The surface this nanobody covered was mostly strands on a lipocalin family protein from an uncultured Rikenella species, where hydrophobic side chains lay among many acidic ones.

Target: MTWEVYKTYYADEEGSEWDDEYGVAAGCQSFLIITANGTGAMEDIDEGNKHTTSFTYEIESGYVTITDSYGDTERWTVKSLTDKGLVLESICGNETLAIYYKRIK

Starting nanobody: QVQLVESGGGLVQAGGSLRLSCAASGYTFRIKNTGWYRQAPGKERELVAGIISIPGIRYYADSVKGRFTISRDNAKNTVYLQMNSLKPEDTAVYYCAAKESFLGRYDYWGQGTQVTVSS

Computed backbone of the complex, before any changes:
């Protein structure tokens, strides 16, 4: 399965909010690639320059834990999952990051 | 450990451009989130722009959208802030900060670089 970022949301600890649609508009594309064997990749394309990071993942009730190739882990809340859309969210105190994906494969 | 060094500040006329650099050294492969902050005299420090390494998410304060662009050169471990159409109200000390998680407190701060925009 391949997902493409179409929106992000960020809120800092002071309650300032930042919406960004630039990931899809300003010559930037970002993709999440998921395989059935617990591996995946994140791809970034910025003005024609491609950057790819491999990861492993585990799914638990309402969460996905992503482990990168350096062993760093991050747990994401699956805020929404449909046939066409995926929303991942991470919260630390008042700080919030949400990534909105549309399915393309 | 990581060290951050800002450069590229200076004096510029309104309408001009500057490019700030935040060069990182040390264990830079663990950095997940880099932000640019600014602080004018007598004001609180404010987030200007940020970049999250993967999946390449960028964010900007409303006051700089369309004028500033954040970018990253992974080969040089450097994050840039391209500042166009500068205004006197952009005058501040600009700091870069980085963290090893996507969220949470910044682990590393630079010493800052002065940007002064004359009318």
């Amino acid at each position: 399965m391949t997902w493409e970022v179409y929106k992000t949301y960020y809120a800092d600890e002071e309650g300032s909010e930042w919406d960004d649609e630039y990931g899809v508009a300003a010559g930037c594309q970002s993709f999440l690639i998921i395989t059935a064997n617990g591996t995946g990749a994140m791809e970034d394309i910025d003005e024609g320059n491609k950057h790819t990071t491999s990861f492993t993942y585990e799914i638990e009730s309402g969460y996905v834990t992503i482990t990168d190739s350096y062993g760093d882990t991050e747990r994401w809340t699956v805020k929404s999952l449909t046939d066409k859309g995926l929303v991942l969210e991470s919260i630390c105190g008042n700080e919030t990051l949400a990534i909105y994906y549309k399915r393309i494969k | 450990q990581v060290q951050l060094v800002e450069s590229g500040g200076g004096l510029v006329q309104a309408g001009g451009s500057l490019r700030l650099s935040c060069a990182a050294s040390g264990y830079t492969f663990r950095i997940k989130n880099t932000g640019w902050y600014r602080q004018a005299p007598g004001k609180e420090r404010e987030l200007v722009a940020g970049i999250i390494s993967i999946p390449g998410i960028r964010y900007y304060a409303d006051s700089v959208k369309g004028r500033f662009t954040i970018s990253r050169d992974n080969a040089k471990n450097t994050v840039y802030l391209q500042m166009n159409s500068l205004k006197p109200e952009d005058t501040a000390v600009y700091y870069c900060a980085a963290k090893e998680s996507f969220l949470g407190r910044y682990d590393y701060w630079g010493q800052g670089t002065q940007v002064t925009v004359s009318s």

Numbering is sequential along each chain, not an antibody scheme. All structures and outcomes here were computed predictions, and none was confirmed by experiment. The baseline means the best design at that point.

Round 1, R30S+F102L, produced looser predicted binding than the starting design. In CDR1, R30 had formed a salt bridge with target D72, and in CDR3, F102 had rested on target E74 and W76. Losing the charge or the ring could have mattered, but the variant could not be placed reliably.

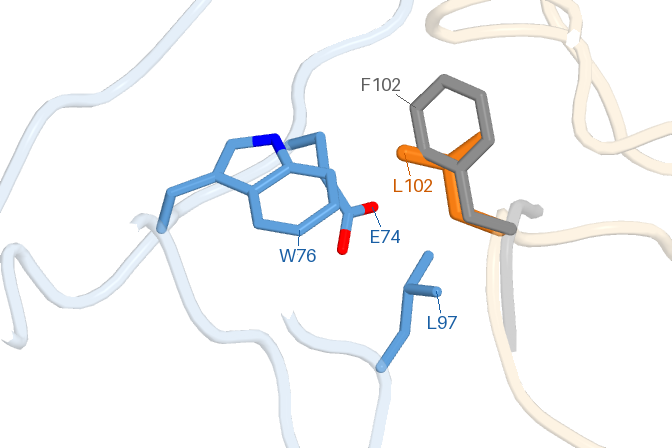
F102L near target E74, W76 and L97, with the old side chain gray, the new one orange and target residues blue. Only one of the repeated predictions is pictured each time, with dashes for its possible hydrogen bonds; the discussion ignores those that don't recur across predictions.

With I54L+G56K+F102W in round 2, the predicted hold on the target loosened. In CDR2, I54 had lain against target M42 and T53, while the G56 backbone hydrogen-bonded to target D44. Added bulk at 56 or 102 may have fitted poorly, though the binding geometry was too uncertain to tell.

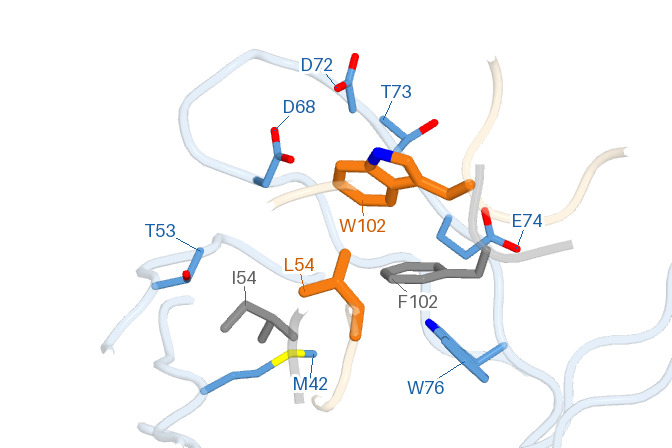
F102W and I54L laid onto the earlier pose, near target M42, T53, E74 and W76.

The binder bearing E100K+L103N, round 3, underperformed the baseline in the prediction. In CDR3, E100 had no stable contact, but L103 had nestled among target S90, I91, C92, E95, T96 and L97. A short polar asparagine might cover that patch poorly, but there was no dependable model to check.

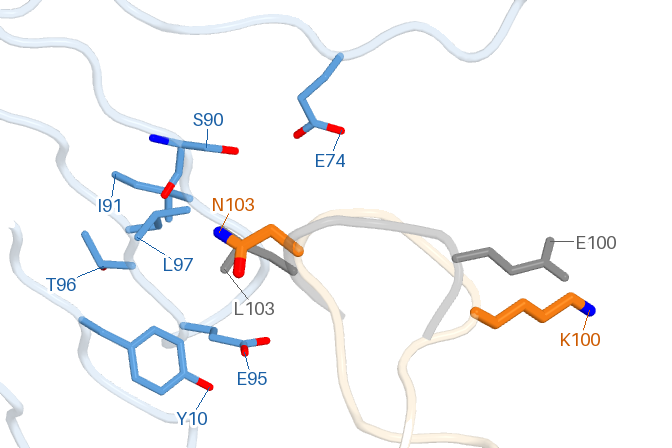
L103N and E100K laid onto the earlier pose, near target S90, E95 and L97.

With F29D+G56D+F102R included in round 4, the binder was expected to outbind the baseline by a wide margin. R102 kept the old ring's contacts with target E74 and W76, reached target L97 and formed a salt bridge with E74. Arginine offers both a flat face and a positive charge, a plausible match for an aromatic beside an acid. In CDR1, D29 stayed against target Y70 and added a hydrogen bond to it. D56 retained the backbone bond to target D44, despite sitting near the like charges of D44 and D46. The three shared the credit and became the baseline.

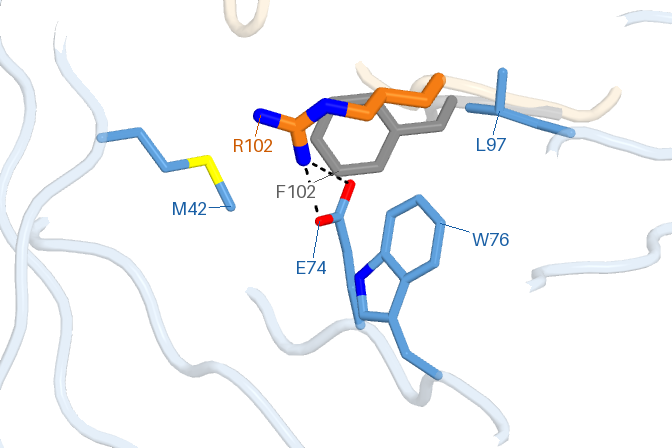
F102R with target M42, E74, W76 and L97.

The K32R+G104Y variant of round 5 lost much of its predicted affinity. K32 in CDR1 had paired with target D68, and the G104 backbone in CDR3 had bonded to target E95. No trustworthy complex emerged. Since arginine preserved the charge, crowding by the tyrosine was a reasonable suspect.

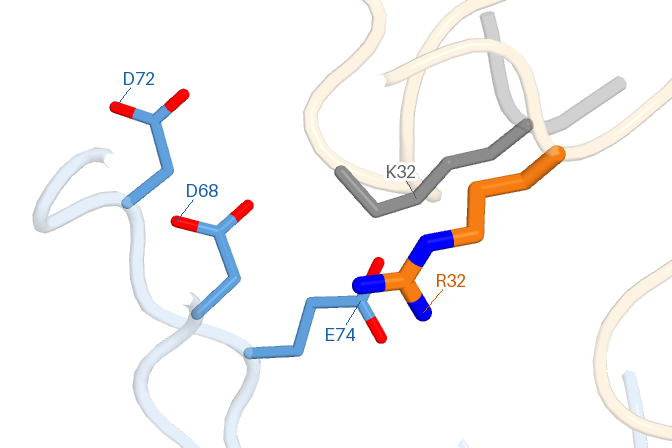
K32R with target D68, D72 and E74.

Round 6, R30L+R58N+R102N, produced far looser predicted binding, again without a reliable placement. R30 had touched target Y70, while R58 in CDR2 and R102 had formed salt bridges with target D46 and E74, respectively. Removing so much positive charge probably suited this acidic surface badly.

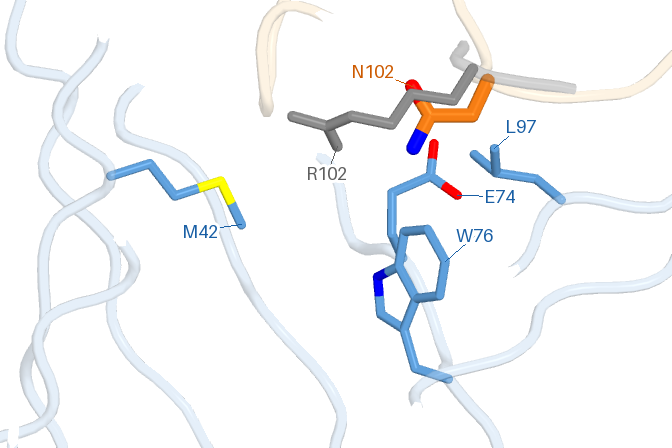
R102N with target M42, E74, W76 and L97.

With S53Y+I57S in round 7, the modelled hold loosened. CDR2 position 53 only grazed target D44 before and after. I57 had covered target T8, L97 and I99, whereas serine reached only T8. Its new hydrogen bond there apparently did not repay the lost hydrophobic contact.

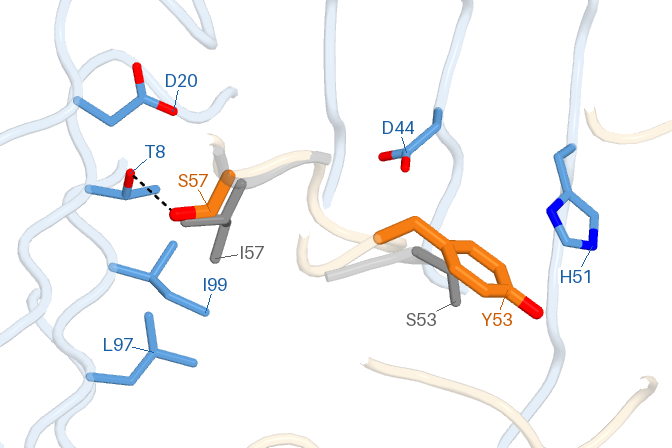
I57S and S53Y near target T8, D44, L97 and I99.

The binder bearing D56N+R102D, round 8, fell far below the baseline in the prediction. N56 looked locally favorable, removing the charge repulsion and adding hydrogen bonds to target Y22 and D46. D102, however, gave up target W76 and L97 and put a negative charge beside target E74, making it the likelier cause.

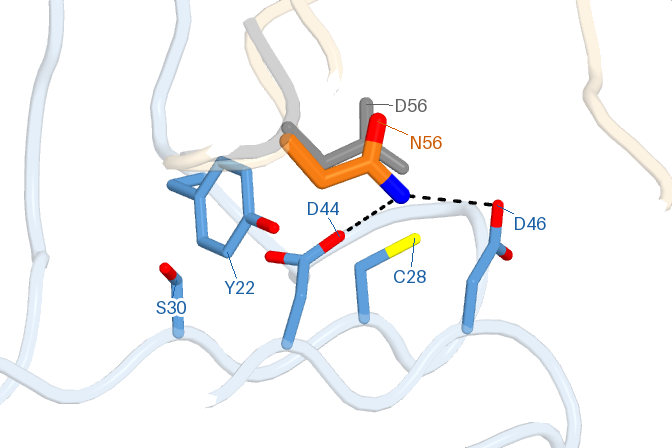
D56N with target Y22, D44 and D46.

With R30P+P55A+Y59F included in round 9, the binder was expected to trail the baseline badly. P30 still touched target Y70. In CDR2, A55 traded target I99 for M42, and F59 added target W18 to its Y10 contact. The whole binder shifted, losing hydrogen bonds from D29 to target Y70 and from D56 to target D44. Moving a proline out of one loop and into another may have reshaped both.

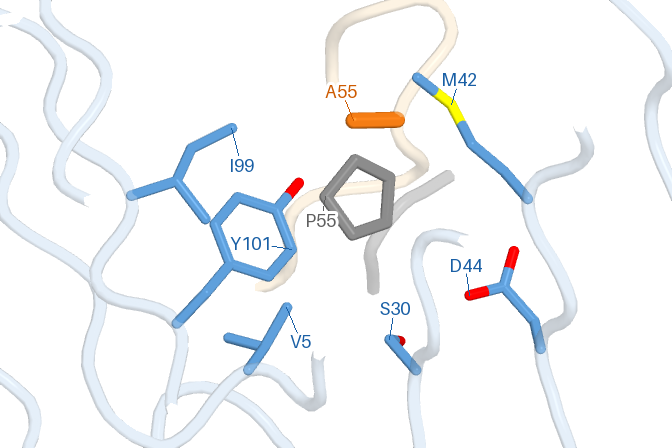
P55A with target M42, D44 and I99.

The K32R+I57F+R102P variant of round 10 suffered a large loss of predicted affinity. R32 paired with target E74 instead of D68, and F57 exchanged target L97 and I99 for Y10. P102 lost the salt bridge to target E74 and only skimmed W76. Any of these could have contributed.

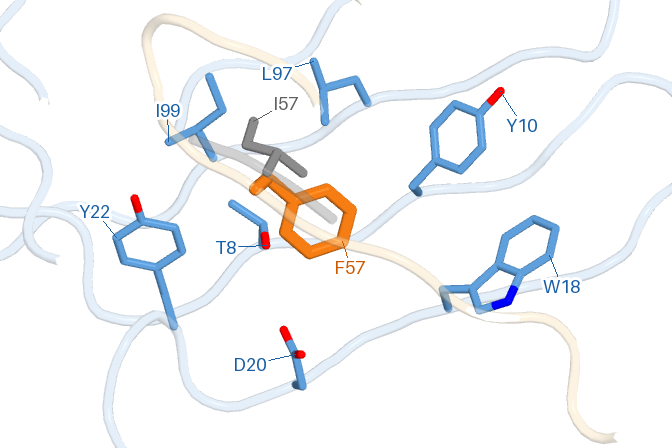
I57F with target T8, Y10, L97 and I99.

Round 11, P55H+R58K, produced about equivalent predicted binding, and the baseline stayed. H55 kept target I99, spread onto V5, S30, M42 and Y101, and hydrogen-bonded to D44 and Y101. K58 lost the arginine's contacts with target A25 and D46. Gain and loss may have cancelled, or neither mattered much.

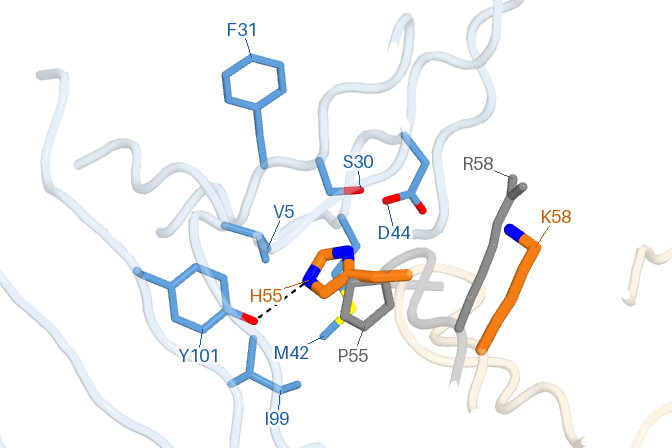
P55H and R58K near target V5, M42, D44, I99 and Y101.

With R58Q+G104E in round 12, the computed hold loosened sharply. Q58 lost the salt bridge to target D46, and E104 lost the backbone bond to target E95, merely brushing C92. Round 11 had tolerated losing that salt bridge, so suspicion fell on replacing the glycine, or on making the binder more negative overall.

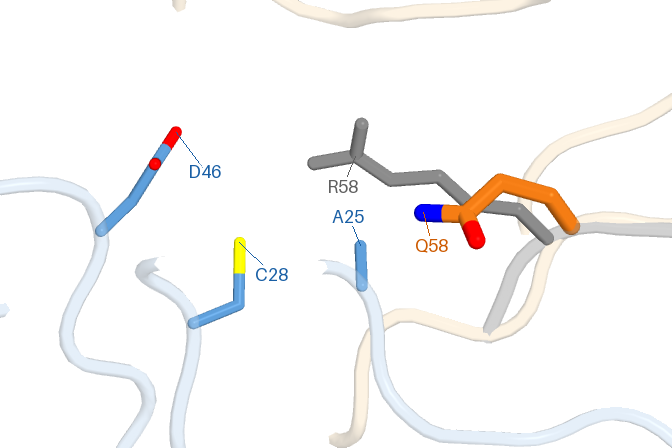
R58Q with target A25, C28 and D46.

The binder bearing I54T+L103K, round 13, was predicted to underperform the baseline. T54 gained a backbone bond to target D44 but let go of E43, H51 and T52. K103 hydrogen-bonded to target S90 and kept most of the leucine's neighbors, though not target Y10. Reduced nonpolar contact may have outweighed the new bonds.

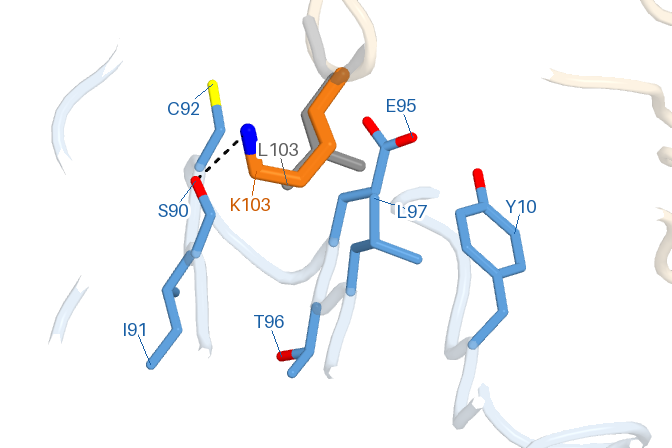
L103K with target Y10, S90, E95 and L97.

With E100L+L103Q included in round 14, the binder was expected to outbind the baseline, and both were carried forward. L100 scarcely reached target D72, and Q103 retained only target S90 and L97, so their contacts did not explain the gain. Removing an acid near an acidic target may have helped, as may a new backbone bond between D56 and target A25.

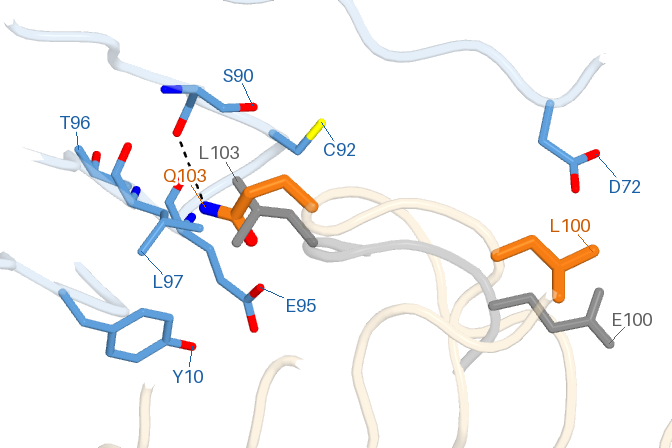
L103Q and E100L near target D72, S90 and L97.

The K99R+Q103L variant of round 15 gained predicted affinity and became the baseline. In CDR3, R99 kept the lysine's salt bridge to target E95. The restored leucine added target Y10, E95 and T96 to the glutamine's contacts, and G104 regained its backbone bond to E95. The previous gain evidently had not required keeping glutamine, although this round's two substitutions could not be separated.

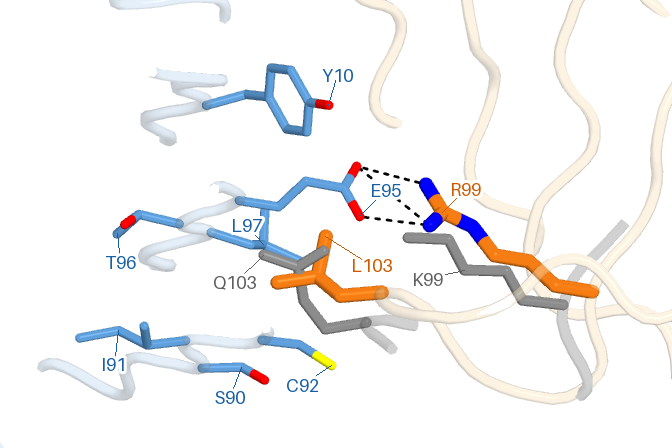
Q103L and K99R near target Y10, S90, E95 and L97.

Round 16, D56P+R102N, produced far looser predicted binding and a shifted pose. Proline, which has no backbone NH, stayed against target D44 but lost the hydrogen bonds to it and to A25. N102 gave up the salt bridge and made only faint contact with target E74 and W76.

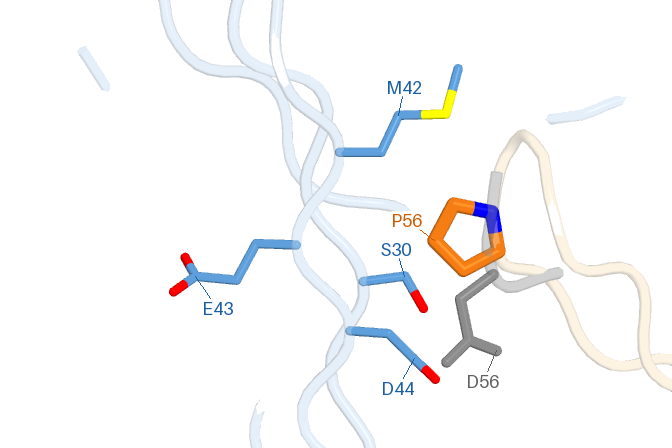
D56P near target M42, E43 and D44, with the old binder laid onto the new pose.

The best design came from round 15 and carried F29D+G56D+K99R+E100L+F102R. It was predicted to bind far better than the start, with a confidently modelled interface.

Final nanobody: QVQLVESGGGLVQAGGSLRLSCAASGYTDRIKNTGWYRQAPGKERELVAGIISIPDIRYYADSVKGRFTISRDNAKNTVYLQMNSLKPEDTAVYYCAARLSRLGRYDYWGQGTQVTVSS

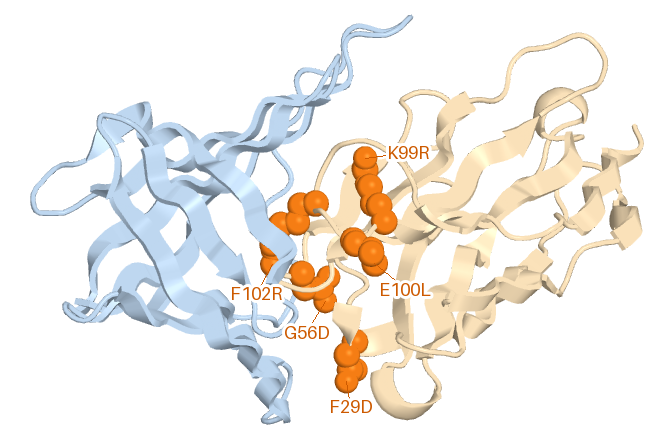
The final complex, with the target pale blue, the binder pale orange and side chains differing from the start as orange spheres.

For this target, the predictions favored arginine at binder position 102, lying on target W76 and pairing with E74. Every variant that replaced it fared far worse, though always alongside other substitutions. They also favored positive side chains at 30, 32 and 99 facing target D72, D68 and E95. Aliphatic residues suited 54, 57 and 103, covering target M42, I99 and L97, respectively, although glutamine was workable at 103. Backbone hydrogen bonds appeared useful too, from D56 to target A25 and D44 and from G104 to target E95. Aspartate was accommodated at 29 and 56, so acids were not excluded everywhere. The changes to avoid were an acid or a short side chain at 102, serine or threonine in place of the isoleucines at 57 and 54, large residues at 104, and proline at 30, 56 or 102.